Client: The binder, an antibody Fv, covers a surface formed by the start of the target's chain, the loop that follows, and strands folded beside them. The target is a fibronectin type III domain-containing protein from Paenibacillus larvae, and its sequence is here: MTLKWTPYDFDEKQVEPNYNVYRDGVIAKGVHKPFTTIESLQPNTEYAFKVSAADDNWGDLQFSDEIKVKTK
The starting binder, heavy chain (HC) then light chain (LC), is here: VH: EVQLVESGGGVVQPGGSLRLSCAASGFTFSDYYMSWIRQAPGKGLEWVSGISRSGRYTYYRDSVKGRFTISRDNSRKTLYLQMNSLRAEDTAVYYCARSYEGSGGPSAFGYWGQGTTVTVSS VL: DIVMTQTPLSLPVTPGEPASISCRSNQDDVIFLFGNDVEWYLQKPGQSPRLLIYKTSNRASGVPDRFSGSGAGTDFTLRISRVEAEDVGVYYCMQEVAGIYTFGQGTKVDIK

Computed backbone of the complex, before any changes:
């Protein structure tokens, strides 16, 4: 499953873009690009996803809305 | 009031290079995401590249990645596009465009220059 | 990559009548975590493009209220409630995904 989002405009002091990807309210992974692939999902299962822009210490700056999706 | 003026277009051979410039005035240049969009003769619009307010984050369509470099000089209120390894399919009018509202990320293109013409002759 | 398909590609219109243009994306297996939106532009003959609608349904400053946008998912529509002669030109839809923009092929609107 591929998730994509609009790149956040980080403060120029930020070293690199950081995003926390959440699955069902828990961090699944951190990434540097405005997209990721989530693997090992159960078929026909509902998951809730959201992403945050994160600072250089991986603290959340701004959250997306949460979206619920059902795998095939 | 908002003005974007492109320059640096011309005729080059395949494999050649050009540097486009876009002089901005009438707004706080550093507050806006900027892009280059092109239009080949008789064809539709094609986004080429974009750059964040500070210039730190850059974005490219796949067909120009590695050949073109977008940059900006906020103190001089100027957007640039360095085009290397030019090909016939790069022939187009190149527009400079500013985001509609001052924002932190990519958004709609609210203001456009008049364009500068690049011709890559074989 | 996203492909934005506009229909129709050519739209002859009679002034005073409504018109609409459709834009469809081919977004197989992509989930947007930030808004799934489309922008609309008009390029009048001999001019640079002009923003009409942003974020699917918002009119840009100075755009007449006869223009409206709607849509969700993969299907988006620009509507002109009563076409005027000044509305001739080529209309483009556009979408941003993960920092990459894609325009539709354009719809040429002409007075019949």
């Amino acid at each position: 499953m591929t998730l994509k989002w609009t790149p956040y405009d980080f403060d120029e002091k930020q070293v690199e873009p950081n995003y926390n990807v959440y699955r069902d309210g828990v961090i699944a992974k951190g990434v540097h690009k405005p997209f990721t692939t989530i693997e090992s999902l159960q078929p026909n299962t509902e998951y809730a996803f959201k992403v945050s822009a994160a600072d250089d210490n991986w603290g959340d700056l701004q959250f997306s809305d949460e979206i619920k999706v059902k795998t095939k | 009031e908002v003005q974007l003026v492109e320059s640096g277009g011309g005729v080059v051979q395949p494999g050649g290079s050009l540097r486009l410039s876009c002089a901005a005035s009438g707004f706080t240049f550093s507050d806006y995401y900027m892009s280059w969009i092109r239009q080949a003769p008789g064809k539709g619009l094609e986004w080429v590249s974009g750059i964040s307010r500070s210039g730190r984050y850059t974005y490219y369509r796949d067909s120009v990645k590695g050949r073109f470099t977008i940059s900006r000089d906020n103190s001089r209120k100027t957007l640039y596009l360095q085009m290397n390894s030019l090909r016939a399919e790069d022939t187009a009018v190149y527009y400079c465009a500013r985001s509609y509202e001052g924002s932190g990320g990519p958004s709609a293109f609210g203001y456009w220059g008049q364009g500068t013409t690049v011709t890559v002759s074989s | 990559d996203i492909v934005m398909t506009q229909t129709p590609l050519s739209l002859p219109v009679t002034p005073g009548e409504p018109a609409s243009i459709s834009c469809r994306s081919n977004q197989d297996d992509v989930i947007f975590l930030f808004g799934n939106d489309v922008e609309w532009y008009l390029q009048k003959p001999g001019q640079s493009p002009r923003l009409l609608i942003y974020k699917t349904s918002n009119r840009a400053s100075g755009v007449p209220d006869r223009f409206s946008g709607s849509g969700a998912g993969t299907d988006f529509t620009l509507r002109i409630s009563r076409v005027e002669a000044e509305d001739v030109g080529v209309y483009y839809c556009m979408q941003e995904v993960a920092g990459i923009y894609t325009f539709g092929q354009g719809t040429k609107v002409d007075i019949k």
What holds the two together?

Consultant: Everything here, structures and outcomes alike, comes from a computer model; no assay has measured any binding. Residues are numbered sequentially along each chain. In the modelled start, the second HC loop works on the target's acidic stretch: HC Arg53 forms a salt bridge with Asp9, while HC Tyr57 and HC Tyr59 pack on Phe10, Pro17 and Pro7. The first LC loop lies along the target's first strand, with LC Leu33 over a greasy patch of Leu3, Trp5, Phe49 and Val51. The third LC loop adds LC Glu96, which hydrogen-bonds to Thr6.

Client: The first trial makes three changes: HC Tyr59 to Pro, LC Phe32 to Met and LC Glu96 to Ile. Tyr59 packs on the target's Pro7, Phe32 only grazes Lys4 and Ile67, and Glu96 bonds to Thr6. Is binding to the target worse or better with them?

Consultant: Much worse, by prediction, so the start remains the running best. The model finds no binding pose it trusts, so there are no new contacts to read. Losing the tyrosine ring and the glutamate's polar group may both matter, but the trial can't separate the three changes.

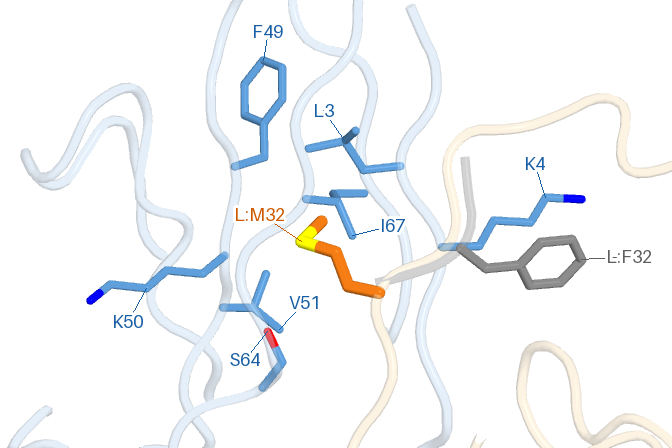
LC Phe32 (gray) changed to Met (orange), near the target's Lys4, Val51 and Ile67 (blue). Only one of the repeated predictions is pictured each time, with dashes for its possible hydrogen bonds; some don't hold up in repeat predictions, and the text doesn't count them.

Client: Next trial: LC Val97 to Asp, in the third LC loop. The valine packs on the target's Lys4. True or false: this change would boost the binder's affinity for the target?

Consultant: False; predicted affinity goes down, and by a lot. The running best stands. Again no reliable pose emerges. An acid near a lysine sounds attractive, so charge pairing alone doesn't explain the result, and there are no contacts to settle it.

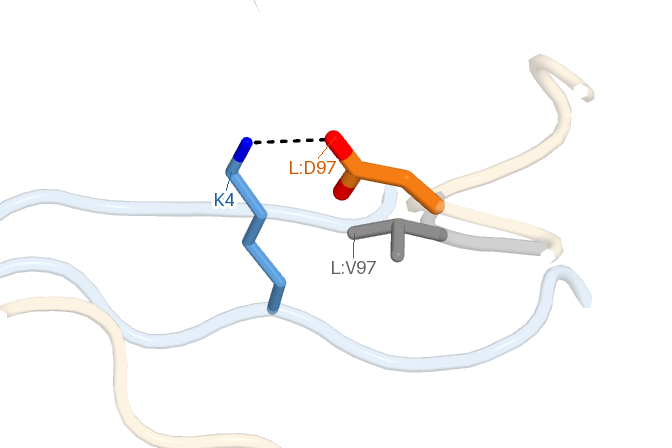
LC Val97 changed to Asp, beside the target's Lys4.

Client: LC Phe34 to Trp, in the first LC loop. The phenylalanine packs on the target's Trp5, Thr6, Val51 and Ser64. Is the change harmful or helpful?

Consultant: Helpful, the model suggests, and it becomes the running best. Trp34 packs on Trp5, Val51, Gln62, Phe63 and Ser64, and its backbone pairs with that of Thr6. The likely reason is size: a larger aromatic side chain covers more of this surface.

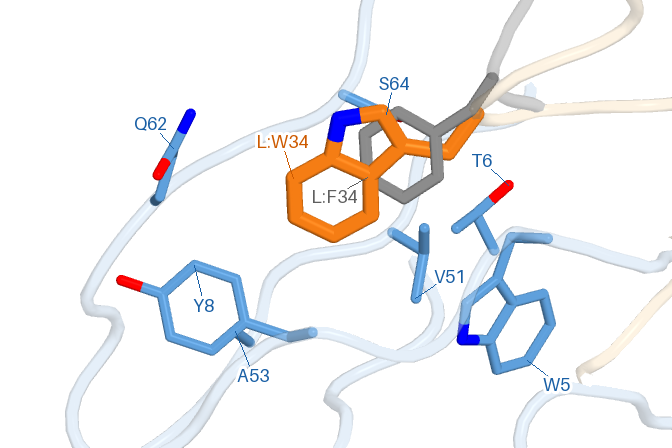
LC Phe34 changed to Trp, among the target's Trp5, Thr6, Val51, Gln62 and Ser64.

Client: LC Ala98 to Thr, in the third LC loop, where the alanine packs on the target's Pro34. Would that hurt how this binder sticks to the target?

Consultant: Yes, it's predicted to hurt badly, and the running best stays. The model settles on no dependable pose. Threonine is bulkier than alanine and may crowd this spot, though without a pose that is only a guess.

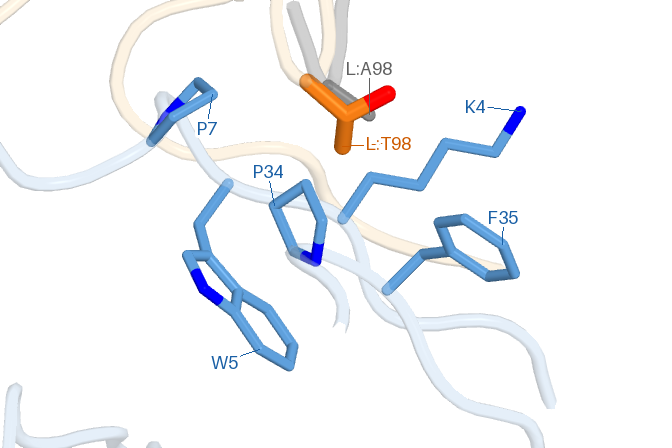
LC Ala98 changed to Thr, laid onto the earlier design's pose, near the target's Lys4, Trp5 and Pro34.

Client: LC Leu33 to Gln, in the first LC loop. The leucine packs on the target's Leu3, Trp5, Phe49, Lys50, Val51 and Ile67, and its backbone pairs with Lys4. In which direction does this push binding?

Consultant: Downward, in the model's view; the running best is kept. The binder shifts, and Gln33 now sits against Asp65, bonding to it through its backbone. LC Asp29 picks up a salt bridge with Lys4, but that doesn't appear to compensate. Polar glutamine probably suits the greasy patch less well than leucine.

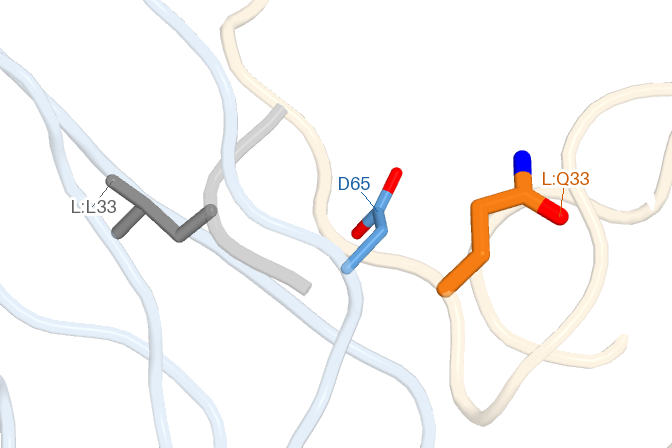
LC Leu33 changed to Gln, with the old binder laid onto the new pose, near the target's Asp65.

Client: Two changes this time: LC Leu33 to Met and LC Ala98 to Thr. Leu33 still fills that patch, and Ala98 still packs on Pro34. Is binding worse or better?

Consultant: Worse, according to the prediction, so nothing is carried forward. Met33 keeps all of the leucine's contacts, and Thr98 packs on Lys4. LC Gln27 loses its hydrogen bond to Lys4, but these contacts don't clearly explain the drop, and the pair can't be split here.

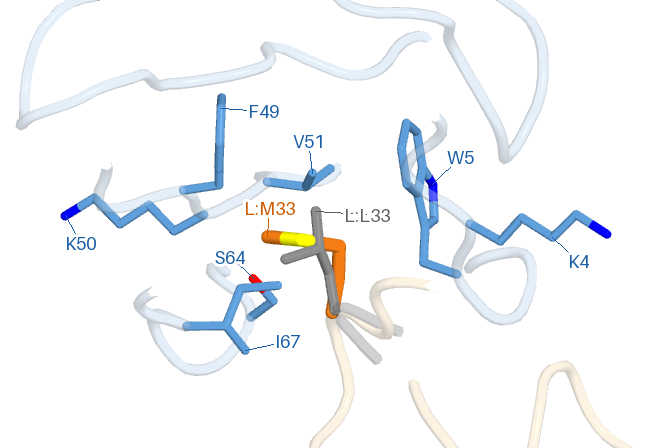
LC Leu33 changed to Met, near the target's Trp5, Phe49, Val51 and Ile67.

Client: Now three: HC Tyr57 to Phe, HC Gly104 to Leu and LC Asp29 to Ser. Tyr57 packs on the target's Phe10 and Pro17; Gly104, in the third HC loop, grazes Asp9; Asp29 grazes Thr2. True or false: together they would boost affinity?

Consultant: False; computed affinity falls sharply, and the running best holds. Phe57 keeps Pro17 but loses Phe10. Leu104 and Ser29 make only glancing contact. So small a difference doesn't account for so large a fall, and no single change can be blamed.

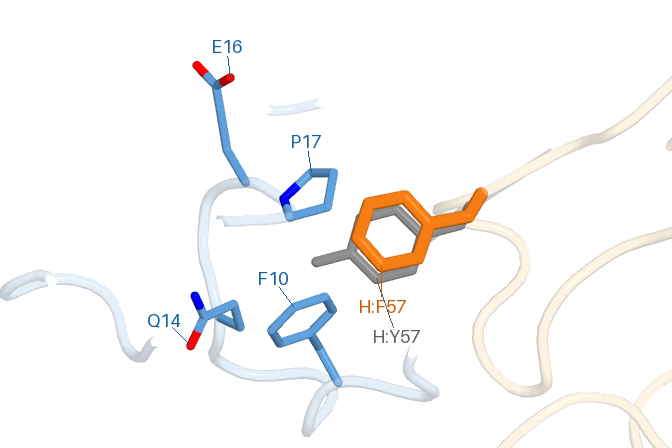
HC Tyr57 changed to Phe, near the target's Phe10 and Pro17.

Client: Another three: HC Gly104 to Ala, HC Pro106 to Arg and LC Gly35 to Arg. Gly104 grazes the target's Asp9, Pro106 packs on Pro7, and Gly35 grazes Thr6. Harmful or helpful?

Consultant: Harmful, and strongly so, in the model; the running best is unchanged. Ala104 packs on Asp9, Arg106 moves to Thr6, and Arg35 still only grazes Thr6. LC Trp34 also loses its backbone pairing with Thr6. Two bulky, charged arginines may disturb the fit, but their effects aren't separated.

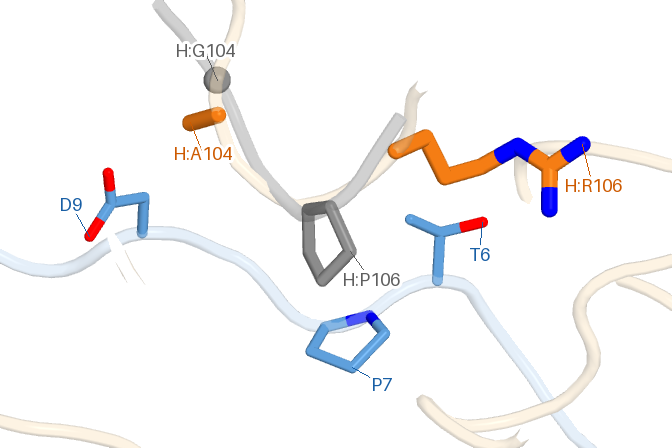
HC Pro106 changed to Arg and HC Gly104 to Ala, near the target's Thr6, Pro7 and Asp9.

Client: HC Gly104 to His, HC Gly105 to Leu and LC Asp29 to Glu. The glycines only skim the target's Pro7 and Asp9, and Asp29 skims Thr2. Would these hurt how the binder sticks?

Consultant: No, they're expected to help, and the design with all three becomes the running best. His104 packs on Tyr8 and its side chain bonds to the backbone of Asp9. Leu105 packs on Thr6 and Tyr8, while Glu29 still just skims Thr2. Glycine has no side chain to offer, so the new ones probably add contact, though the trial credits only the set.

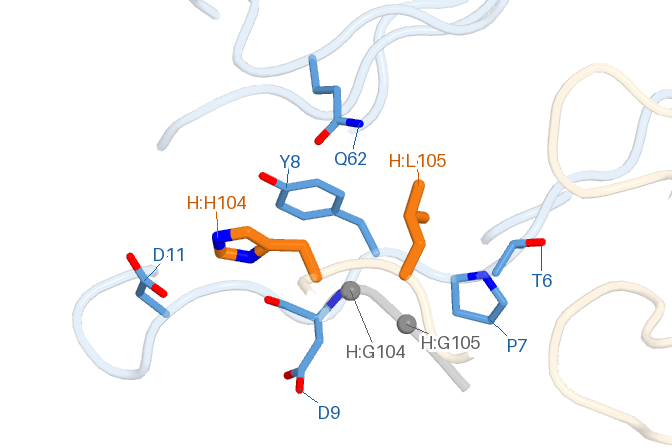
HC Gly104 changed to His and HC Gly105 to Leu, near the target's Thr6, Tyr8 and Asp9.

Client: HC Arg53 to Lys. The arginine packs on the target's Asp9, holds it in a salt bridge, and hydrogen-bonds to its backbone. In which direction does this push binding?

Consultant: Steeply downward, by prediction, so Arg53 stays in the running best. Lys53 still packs on Asp9 and keeps the bond made by its own backbone, but the salt bridge and the side chain's bond are gone. Both residues are positively charged, so charge alone seems insufficient; arginine can form more hydrogen bonds at once.

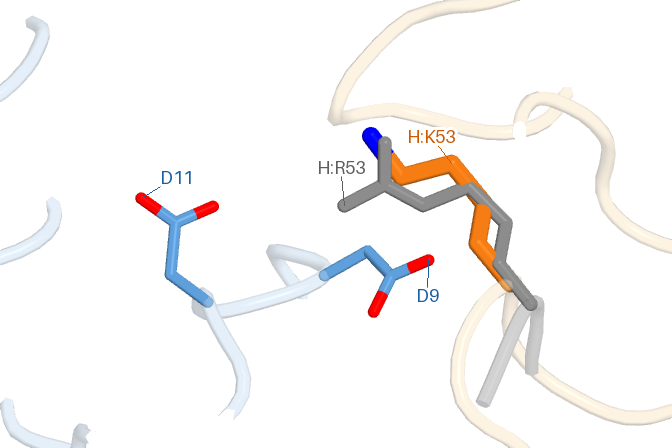
HC Arg53 changed to Lys, facing the target's Asp9 and Asp11.

Client: LC Phe32 to Leu. The phenylalanine barely meets the target's Lys4 and Ile67. Is binding worse or better?

Consultant: Better, the model predicts, and this is the new running best. Leu32 touches the target as lightly as before. Nearby, LC Ala98 now packs on Lys4 and LC Leu33 loses Phe49. Those contacts don't really explain the gain; a smaller side chain may simply let the loop settle.

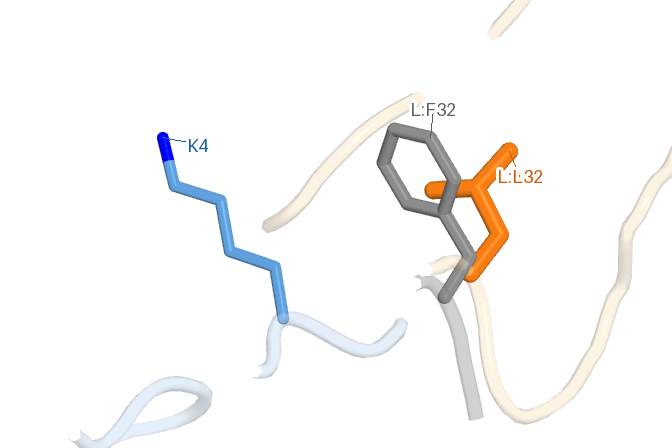
LC Phe32 changed to Leu, near the target's Lys4.

Client: HC Tyr59 to Leu with LC Trp34 to Thr. Tyr59 packs on the target's Pro7. Trp34 now spans Trp5, Thr6, Tyr8, Val51, Ser52, Phe63 and Ser64, and bonds to the backbone of Thr6. True or false: the pair would boost affinity?

Consultant: False; modelled affinity drops, and the running best stays. Leu59 hardly meets Pro7. Thr34 bonds to Thr6 but packs only on Trp5 and Thr6. Two aromatic rings are lost, which probably costs coverage, though the share of each is unknown.

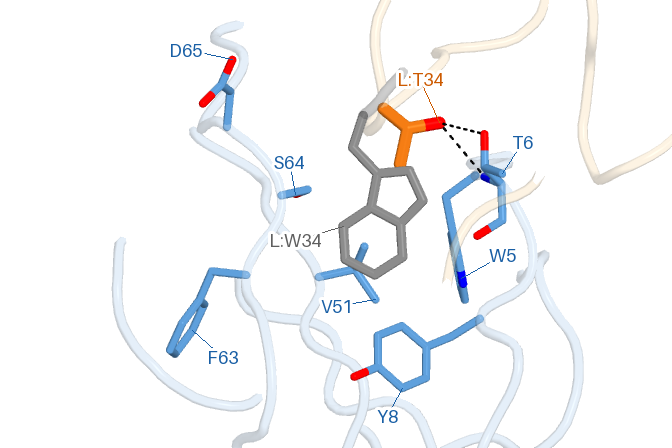
LC Trp34 changed to Thr, among the target's Trp5, Thr6, Val51, Phe63 and Ser64.

Client: HC Ser54 to Gly and LC Leu32 to Asp. Ser54, in the second HC loop, packs on the target's Glu12; Leu32 just brushes Lys4 and Ile67. Harmful or helpful?

Consultant: Neither, apparently: predicted binding is about level, and the running best is kept. Gly54 leaves Glu12 and brushes Asp9, while Asp32 packs on Trp5 and bonds to Thr6. HC Arg56 also swaps its backbone partners on the target. Gains and losses may roughly cancel.

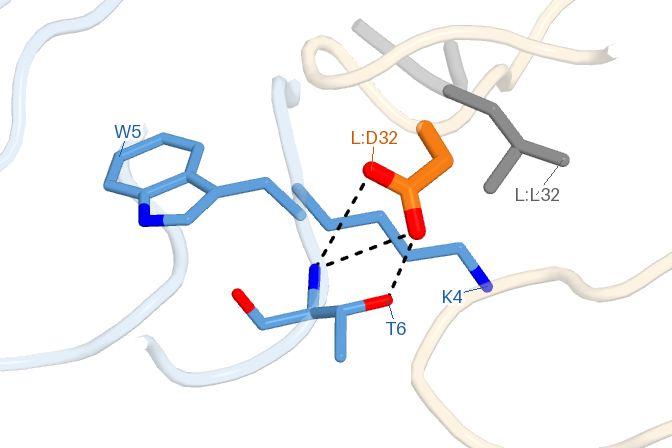
LC Leu32 changed to Asp, near the target's Lys4, Trp5 and Thr6.

Client: LC Leu33 to Met and LC Ala98 to Thr again, now on the current running best. Leu33 packs on the target's Leu3, Trp5, Val51 and Ile67; Ala98 packs on Lys4. Would the pair hurt how the binder sticks?

Consultant: No, this time it should help, by prediction, and it becomes the running best. The binder shifts: Met33 pairs with Asp65 through its backbone, and Thr98 packs on Lys4 and Trp5 while its backbone bonds to Thr6. The same pair looked worse earlier, so the surroundings matter, perhaps including the smaller Leu32.

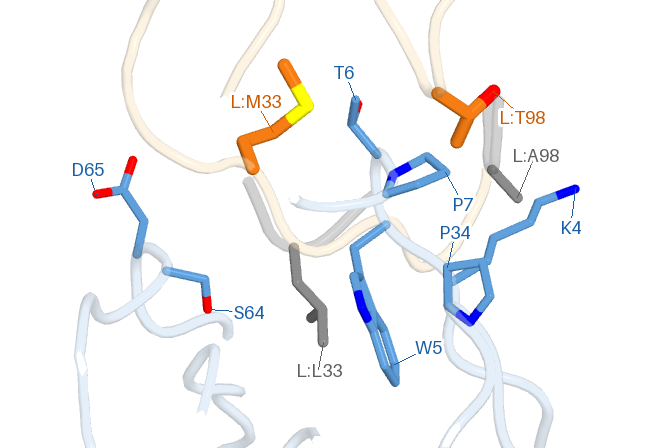
LC Leu33 changed to Met and LC Ala98 to Thr, near the target's Lys4, Trp5, Thr6 and Asp65.

Client: LC Val30 to Ala and LC Ile31 to Val, in the first LC loop. Val30 lightly touches the target's first strand, and Ile31 packs on Lys4. In which direction do they push binding?

Consultant: Upward, in the model, and both join the running best. Ala30 pairs with Lys4 backbone to backbone, and Val31 still packs on Lys4. Trimming both side chains may let the loop sit closer, but the two effects aren't separated.

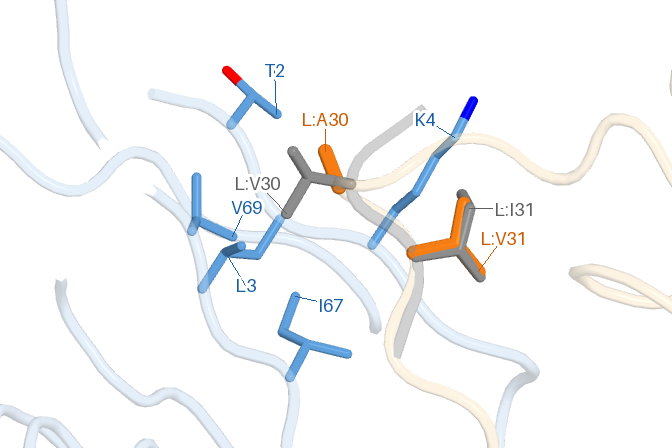
LC Val30 changed to Ala and LC Ile31 to Val, near the target's Thr2, Leu3, Lys4 and Ile67.

Client: HC Arg53 to Asn with LC Leu32 to Lys. Arg53 now bridges the target's Asp9 and Asp11. Since the shift, Leu32 fills the patch of Leu3, Trp5, Phe49, Lys50, Val51 and Ile67. Is binding worse or better?

Consultant: Far worse, the model predicts, with no pose it can stand behind. The running best remains. Asparagine carries no charge to pair with the acids, and lysine puts a charge in a greasy patch beside Lys4. Either could plausibly do damage.

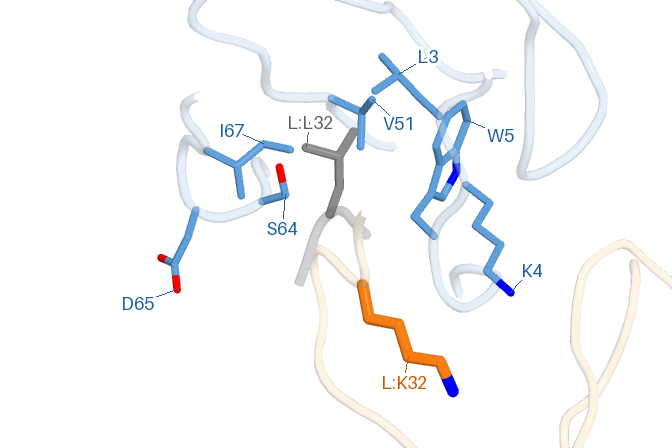
LC Leu32 changed to Lys, near the target's Leu3, Lys4, Trp5, Val51 and Ile67.

Client: Which design ends up on top?

Consultant: The one carrying LC Val30 to Ala and LC Ile31 to Val on top of every earlier change that was kept. It is predicted to bind far better than the start, and its modelled interface is confident. Its sequence is here: VH: EVQLVESGGGVVQPGGSLRLSCAASGFTFSDYYMSWIRQAPGKGLEWVSGISRSGRYTYYRDSVKGRFTISRDNSRKTLYLQMNSLRAEDTAVYYCARSYEGSHLPSAFGYWGQGTTVTVSS VL: DIVMTQTPLSLPVTPGEPASISCRSNQDEAVLMWGNDVEWYLQKPGQSPRLLIYKTSNRASGVPDRFSGSGAGTDFTLRISRVEAEDVGVYYCMQEVTGIYTFGQGTKVDIK

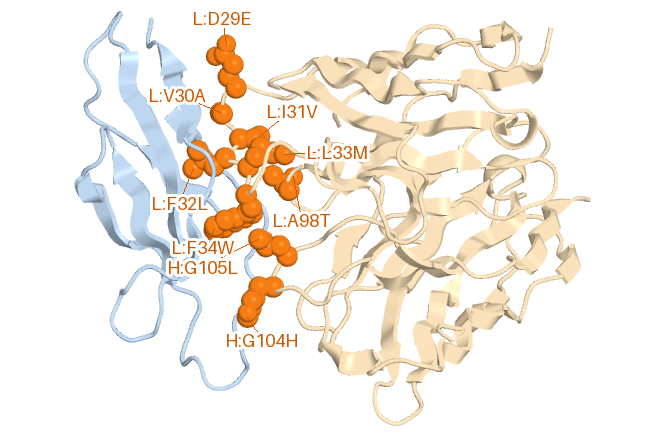
The whole final complex, with the target in pale blue, the binder in pale orange, and side chains that differ from the start as orange spheres.

Client: So what does this target want from a binder?

Consultant: The predictions favor arginine at HC position 53, against Asp9 and Asp11. Lysine alone falls far short there, and asparagine fails in company with another change. They favor a broad aromatic at LC 34: tryptophan beats phenylalanine on its own, and threonine loses in a pair. The greasy patch around Leu3, Trp5, Val51 and Ile67 wants an oily side chain, supplied first by LC Leu33 and later by LC Leu32. Glutamine at 33 does worse, as does the pair that puts lysine at 32 once that residue fills the patch.

Other lessons are softer. His104 and Leu105 on the HC look useful over Tyr8 and Asp9, but arrived together with a third change. HC Tyr57, HC Tyr59, HC Pro106 and LC Glu96 are best left alone, since every trial altering them did worse, though always alongside other changes. LC 97 favors valine over aspartate. LC 98 depends on its setting: threonine fails in the earlier designs and succeeds with Met33 in a later one, so a change that fails once may merit another try after its neighbours change.